User: The target is acyl carrier protein from Actinomycetes: MSLRADLYADITGFLTAKCDADPDELSAESDLYNDIGIDSLDLVAMAQTLQGAYGISMDDERIGSLRTVGDVLEFAVSKVETTATV

The starting nanobody, numbered sequentially along its chain, is: EVQLVESGGGLVQPGGSLRLSCAASGRTSSIYAMAWYRQAPGKGRELVAGIRGDYVTIYADSVKGRFTISRDNAKNTLYLQMNSLRPEDTAVYYCAASTDGLNLAGMERAENYDYWGQGTLVTVSS

Folding the sequences together gives this model.
């Protein structure tokens, strides 16, 4: 809810500021590679940013299989919620 | 309508520690994000650390692992714990606050902060 909105803004902000994405064309359905054009180093940098800021572990081999902005969002939401539950 | 006052600066030897405080007053319930910036002689202001909401934090690469930003909402006070200080940390340290919503990228931009303290000098020298 508020967490999702915050994470979405942070993810799209990273893509806009660091990866030259057009903020007006981003959505949860945007494909990271085909639509936005990031590479694996960008994905790692984004994950490290979220990990540091939210105090979560994004060191999961599955992160390389994420395809869309929405996939990253739901992965990050899950990690925050799992950390808070423990 | 938000006022910020820094304290805790001083002279310290390399390897030492200091804790900076920033007391916020006025309409503090409207504060969305707070940050510490620093300005060394002849340089522009640079982000040191930022905090948003309950626990979302960012740090400049040069201070990660050495500095810790924290906030006591009951006291309306922002802190910066500075450990393992180096001569290159010498600067005037400023507290900043924003009442606008900021994503992580926005927290790194000084122009997004509307309220600033007067600064407190930290000198790291042997």
């Amino acid at each position: 809810m508020s967490l999702r909105a915050d994470l979405y803004a942070d993810i799209t902000g990273f893509l806009t500021a660091k990866c030259d994405a057009d903020p007006d064309e981003l959505s949860a359905e945007s494909d990271l590679y085909n639509d936005i054009g990031i590479d694996s180093l960008d994905l790692v940098a984004m994950a490290q940013t979220l990990q540091g800021a939210y105090g979560i572990s994004m060191d999961d081999e599955r992160i390389g299989s994420l395809r869309t902005v929405g996939d990253v969002l739901e992965f990050a939401v899950s990690k925050v919620e799992t950390t808070a539950t423990v | 309508e938000v006022q910020l006052v820094e304290s805790g600066g001083g002279l310290v030897q390399p390897g030492g520690s200091l804790r900076l405080s920033c007391a916020a007053s006025g309409r503090t319930s409207s504060i969305y994000a707070m940050a510490w910036y620093r300005q060394a002689p002849g340089k522009g202001r640079e982000l040191v650390a930022g905090i948003r909401g309950d626990y979302v934090t960012i740090y400049a690469d040069s201070v990660k692992g050495r500095f810790t930003i924290s906030r006591d909402n009951a006291k309306n006070t922002l802190y910066l714990q500075m450990n393992s200080l180096r001569p290159e940390d010498t600067a005037v340290y400023y507290c900043a606050a924003s009442t606008d919503g900021l994503n992580l990228a926005g927290m790194e931009r000084a122009e997004n902060y509307d309220y600033w303290g007067q600064g407190t000098l930290v000198t790291v020298s042997s």

Model: Every structure and binding effect here is a computed prediction, not a measurement.

User: What does Y55->V/V56->W/T57->I do to the binder's CDR2?

Model: Binder Y55 grazes target A53, V56 rests against target A53 and Y54, and T57 shares a backbone hydrogen bond with that same alanine. Predicted affinity is much lower after the change, and no reliable binding pose emerges. Tryptophan may be too bulky at position 56, though its effect cannot be separated from the others.

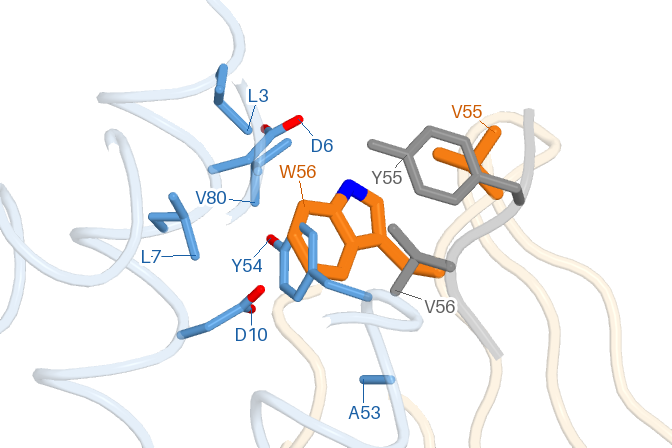
V56->W/Y55->V is overlaid on the parent's pose near target A53 and Y54, with old side chains gray, new ones orange and target residues blue. In every panel, a dashed line is a polar contact in that particular model; the text counts only contacts that most of the models share.

User: What about Y55->F/L104->Q/E108->Y?

Model: The starting design remains the parent, the best so far. Its Y55 brushes target A53, L104 lies against target D10 and A53 with a backbone hydrogen bond to D10, and E108 forms a salt bridge with target K18. The variant ranks far lower and cannot be placed with confidence. Losing both a hydrophobic contact and a charge pair may be responsible.

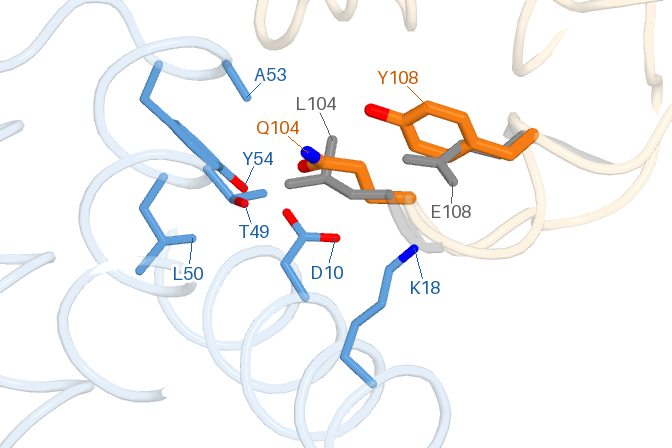
L104->Q/E108->Y is overlaid on the parent's pose near target D10, K18 and A53.

User: How does D100->T/N103->D/E108->R fare in CDR3?

Model: Binder D100 has no lasting contact, N103 touches target A9 and D10 and hydrogen-bonds to the A9 backbone, and E108 pairs with target K18. The combination is predicted to be very harmful. Its pose is uncertain, but repulsion is plausible: aspartate would approach acidic target D10, and arginine basic target K18.

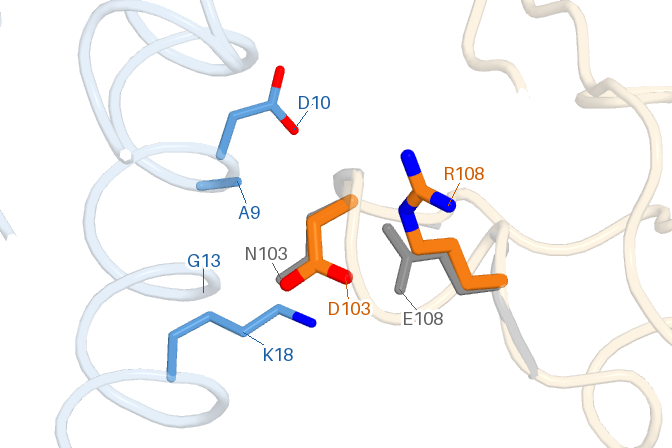
N103->D/E108->R is superimposed on the parent beside target A9, D10 and K18.

User: And G101->Y alone?

Model: Binder G101, in CDR3, makes no consistent contact with the target. On this parent, tyrosine gives much lower predicted affinity. There is no dependable pose, so contacts do not explain the result.

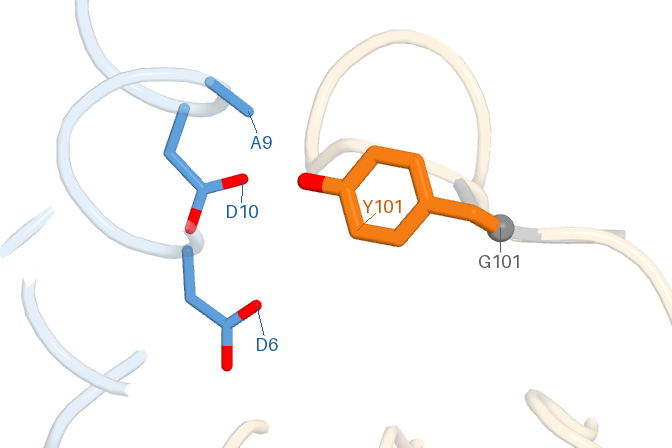
G101->Y is overlaid on the parent's pose near target D6, A9 and D10.

User: What happens with L104->K?

Model: Binder L104 sits against target D10 and A53, its backbone bonded to D10. Lysine ranks far lower, leaving the binding mode unresolved. Despite the nearby acid, this spot probably suits a nonpolar side chain, since partly burying a charge means stripping away its water.

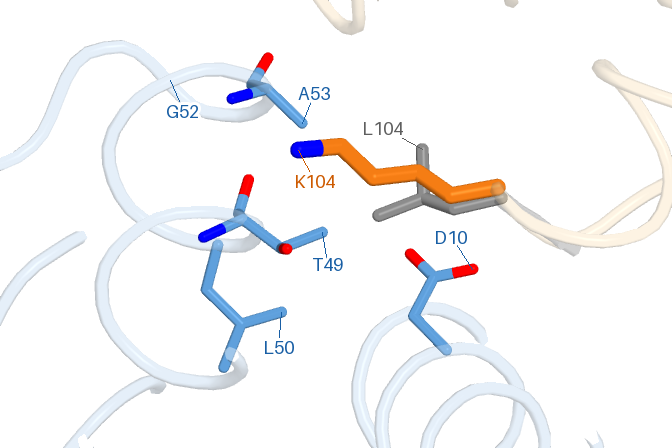
L104->K is superimposed on the parent near target D10, T49 and A53.

User: How about R52->N/T57->H/A105->M?

Model: Binder R52, in CDR2, forms a salt bridge with target D10 and a hydrogen bond with target Y54. Binder T57 bonds to the backbone of target A53, while A105, in CDR3, skims target G13 and A17. Predicted affinity is far lower, with no trustworthy pose. Asparagine lacks arginine's reach and charge, a possible cause that this round does not isolate.

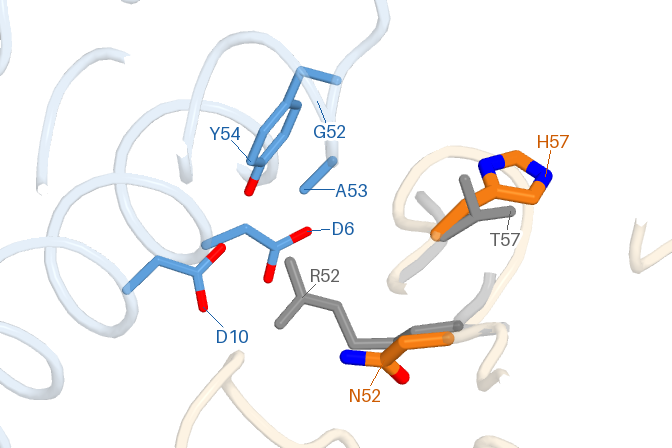
R52->N/T57->H is overlaid on the parent's pose near target D10, A53 and Y54.

User: What does V56->L do?

Model: Binder V56 nestles against target A53 and Y54. Leucine is predicted to be very harmful, and its contacts cannot be assigned reliably. Both side chains are hydrophobic, so shape may matter: valine branches at the beta carbon, next to the backbone, whereas leucine branches farther out.

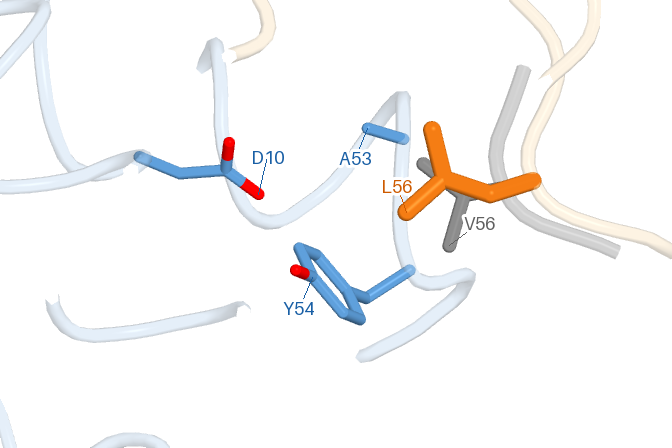
V56->L is shown with target D10, A53 and Y54.

User: Where does Y32->K/R52->M/N103->A rank?

Model: Binder Y32, in CDR1, just reaches target D6, R52 bonds to target D10 and Y54, and N103 meets target A9 and D10. The variant ranks far below the parent and has no convincing placement. Neither methionine nor alanine can make the old side-chain hydrogen bonds, which may contribute.

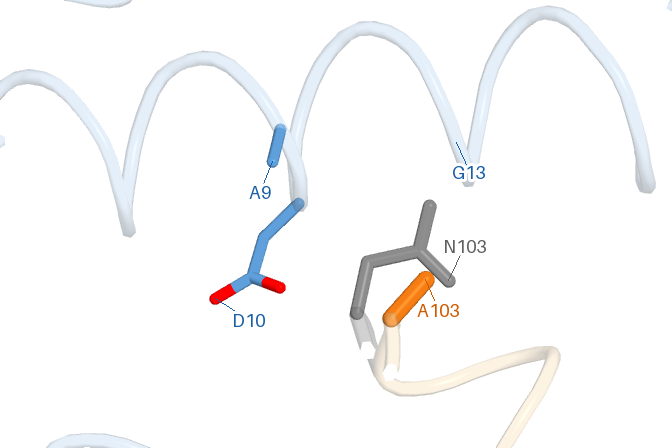
N103->A is superimposed on the parent beside target A9, D10 and G13.

User: And Y55->K/I58->V/L104->I?

Model: Binder Y55 and I58, both in CDR2, lightly contact target A53, while L104 leans on target D10 and A53. Together the substitutions give much lower predicted affinity. The pose is unsettled, and either the added charge or the altered hydrophobic shapes could be at fault.

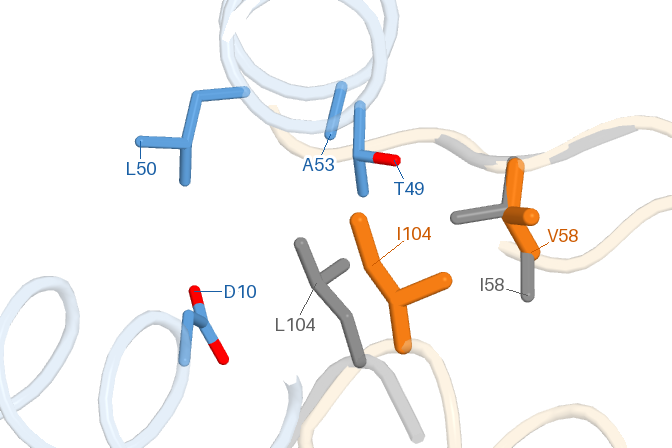
L104->I/I58->V is overlaid on the parent's pose near target D10, T49 and A53.

User: What comes of Y32->L/R52->S/A105->G?

Model: Binder Y32 grazes target D6, R52 engages target D10 and Y54, and A105 brushes target G13 and A17. This set is predicted to be strongly harmful and yields no reliable complex. Every replacement of R52 accompanies a large drop, suggesting that its salt bridge matters, though other substitutions are always present.

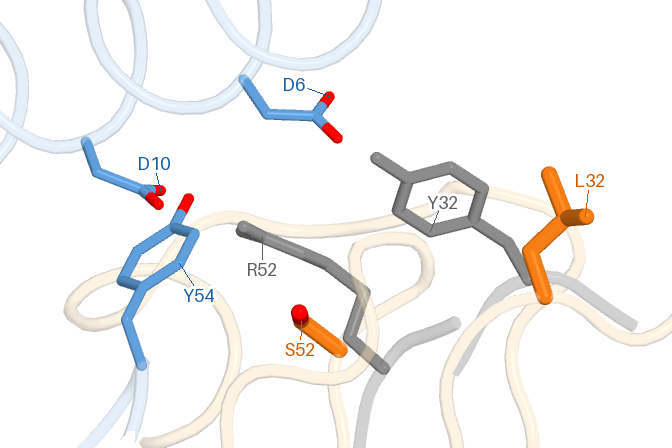
Y32->L/R52->S is superimposed on the parent near target D6, D10 and Y54.

User: What about A105->F?

Model: Binder A105 makes only glancing contact with target G13 and A17. Predicted affinity is higher with phenylalanine, and this variant becomes the parent. The ring lies against target G13, F14, A17 and K18, probably covering helix surface left open by the small glycine and alanine. Elsewhere, binder Y32 gains a hydrogen bond to target D6, while E108 loses its salt bridge to target K18.

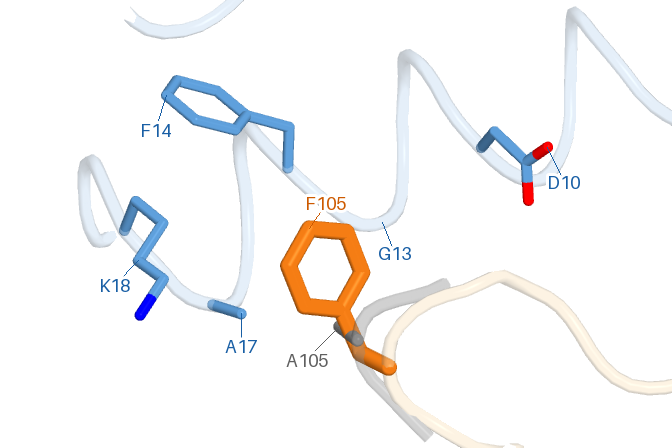
A105->F is shown with target G13, F14, A17 and K18.

User: How does D54->E/D100->R/G101->Y fare on that parent?

Model: None of these binder residues, D54 in CDR2 or D100 and G101 in CDR3, holds a persistent target contact. The variant ranks higher, and all three substitutions carry forward. Binder Y101 now rests on target A9 and hydrogen-bonds to target D6, while Y32 loses its bond to D6. Binder E54 and R100 make no stable contact.

The tyrosine's contacts may help, but it cannot take sole credit. Since G101->Y alone ranks far lower on the starting design, its effect seems to depend on F105 or the accompanying substitutions.

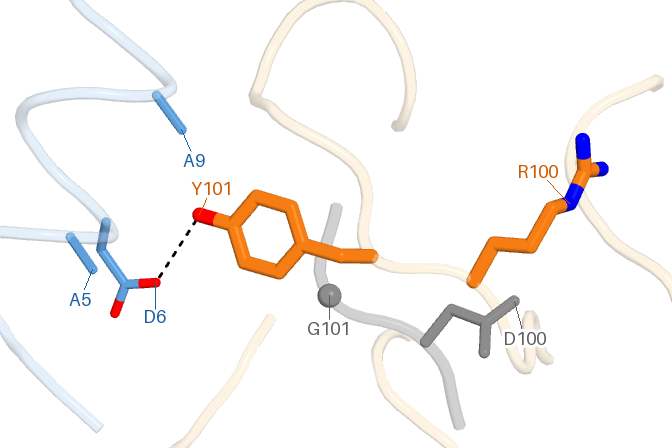
G101->Y/D100->R is shown with target A5, D6 and A9.

User: What does V56->I/L104->G/F105->Y do?

Model: Binder V56 touches target A53 and Y54, L104 meets target D10 and A53, and F105 covers target G13, F14, A17 and K18. Predicted affinity is much lower, and the pose is indeterminate. Glycine removes the leucine side chain and may loosen the loop, although the other substitutions could contribute.

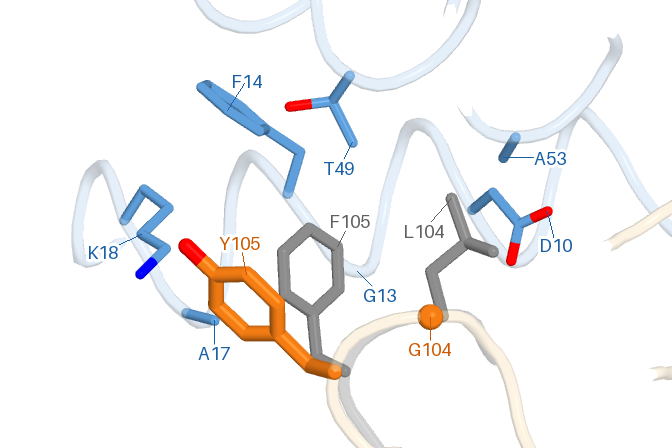
F105->Y/L104->G is overlaid on the parent's pose near target D10, F14, A17 and A53.

User: And T57->L/N103->Y/L104->F?

Model: Binder T57 pairs backbone to backbone with target A53, N103 lies against target A9 and D10, and L104 contacts target D10 and A53. This round ranks far lower, with no credible pose. Two adjacent new rings might crowd the target helix around D10.

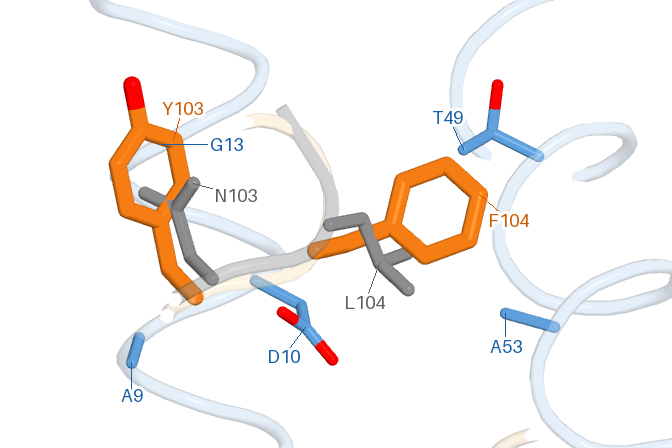
L104->F/N103->Y is shown with target A9, D10, G13 and A53.

User: What happens with V56->T?

Model: Binder V56 sits on target A53 and Y54. Threonine is predicted to be harmless, ranking about level, so the parent keeps valine. T56 preserves both contacts, while binder Y55 gains contact with target L3 and N103 loses its contact with target D10. Threonine shares valine's beta-branched shape, which may matter more here than being wholly nonpolar.

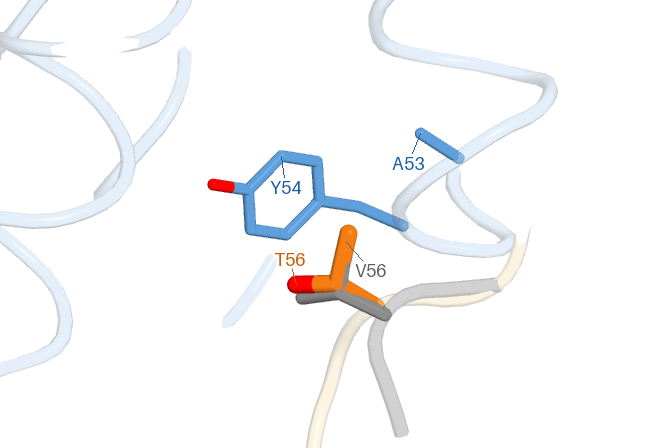
V56->T is shown with target A53 and Y54.

User: How about E54->D/V56->I/G106->E?

Model: Binder E54 and CDR3 residue G106 have no regular target partner, while V56 contacts target A53 and Y54. The combination is predicted to be helpful and becomes the parent, restoring the binder's original D54. I56 keeps both contacts and also reaches target D6. Binder D54 and E106 form no lasting contacts, and N103 no longer rests on target D10. Isoleucine plausibly adds reach while retaining beta branching, but its share is not isolated.

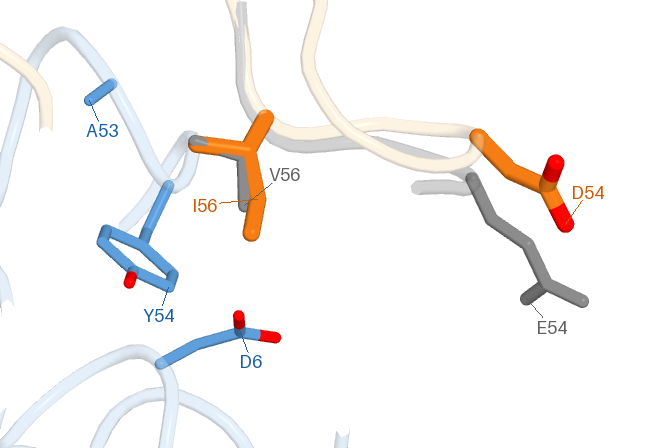
V56->I/E54->D is shown with target D6, A53 and Y54.

User: Where does L104->V rank?

Model: Binder L104 presses against target D10 and A53 and bonds to D10 through its backbone. Valine ranks lower. It keeps both interactions with target D10 but loses A53, suggesting that it is too short to span the two helices.

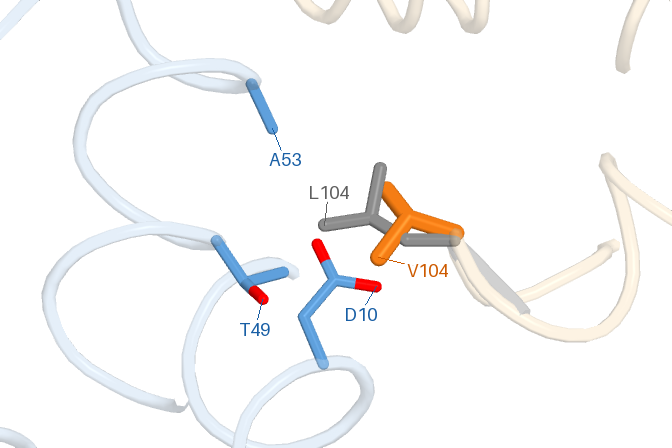
L104->V is shown with target D10, T49 and A53.

User: And L104->H?

Model: The parent still has L104 between target D10 and A53. With histidine, predicted affinity is far lower, and no pose is well supported. A flat, polar ring probably fits poorly in a space that suits leucine.

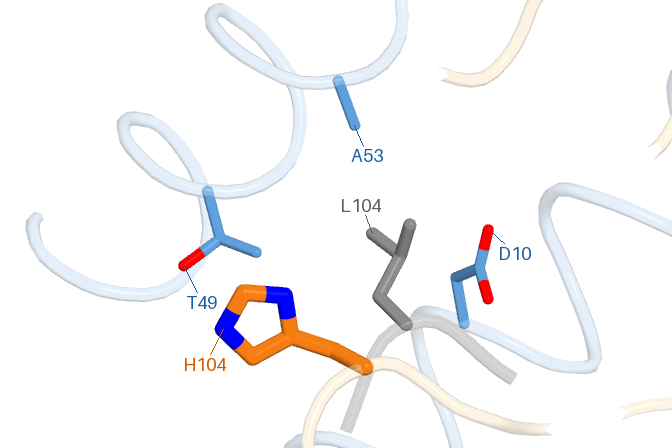
L104->H is superimposed on the parent near target D10, T49 and A53.

User: Which design ranks highest overall, and what does this target want from a binder?

Model: The best design carries V56->I/D100->R/G101->Y/A105->F/G106->E, ranks far higher than the start and has a confidently modeled interface. Its sequence is: EVQLVESGGGLVQPGGSLRLSCAASGRTSSIYAMAWYRQAPGKGRELVAGIRGDYITIYADSVKGRFTISRDNAKNTLYLQMNSLRPEDTAVYYCAASTRYLNLFEMERAENYDYWGQGTLVTVSS

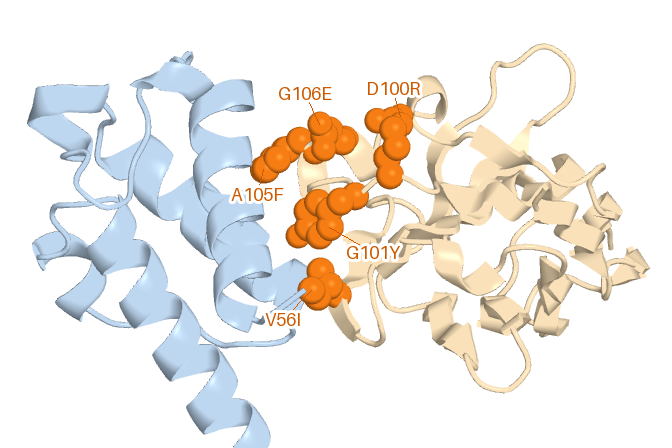
The whole final complex shows the target in pale blue, the binder in pale orange and side chains that differ from the start as orange spheres.

The predictions favor polar partners for the target's acidic D6 and D10, surrounded by closely fitted hydrophobic side chains. In binder CDR2, that means arginine at 52, forming salt bridges with both acids and a hydrogen bond with target Y54. Position 56 suits a beta-branched residue against target A53 and Y54, while T57 supplies a backbone hydrogen bond to target A53.

In CDR3, they favor leucine at 104, spanning target D10 and A53, and phenylalanine at 105, covering target G13, F14, A17, K18 and, in the final model, T49. Tyrosine at 101 bonds to target D6 and touches target M1 and A9, but is supported only alongside binder R100 and F105.

The predictions argue against leucine at 56 and against shorter, charged or polar residues at 104. Replacing binder R52 or N103 also looks risky, though that evidence comes only from combined substitutions.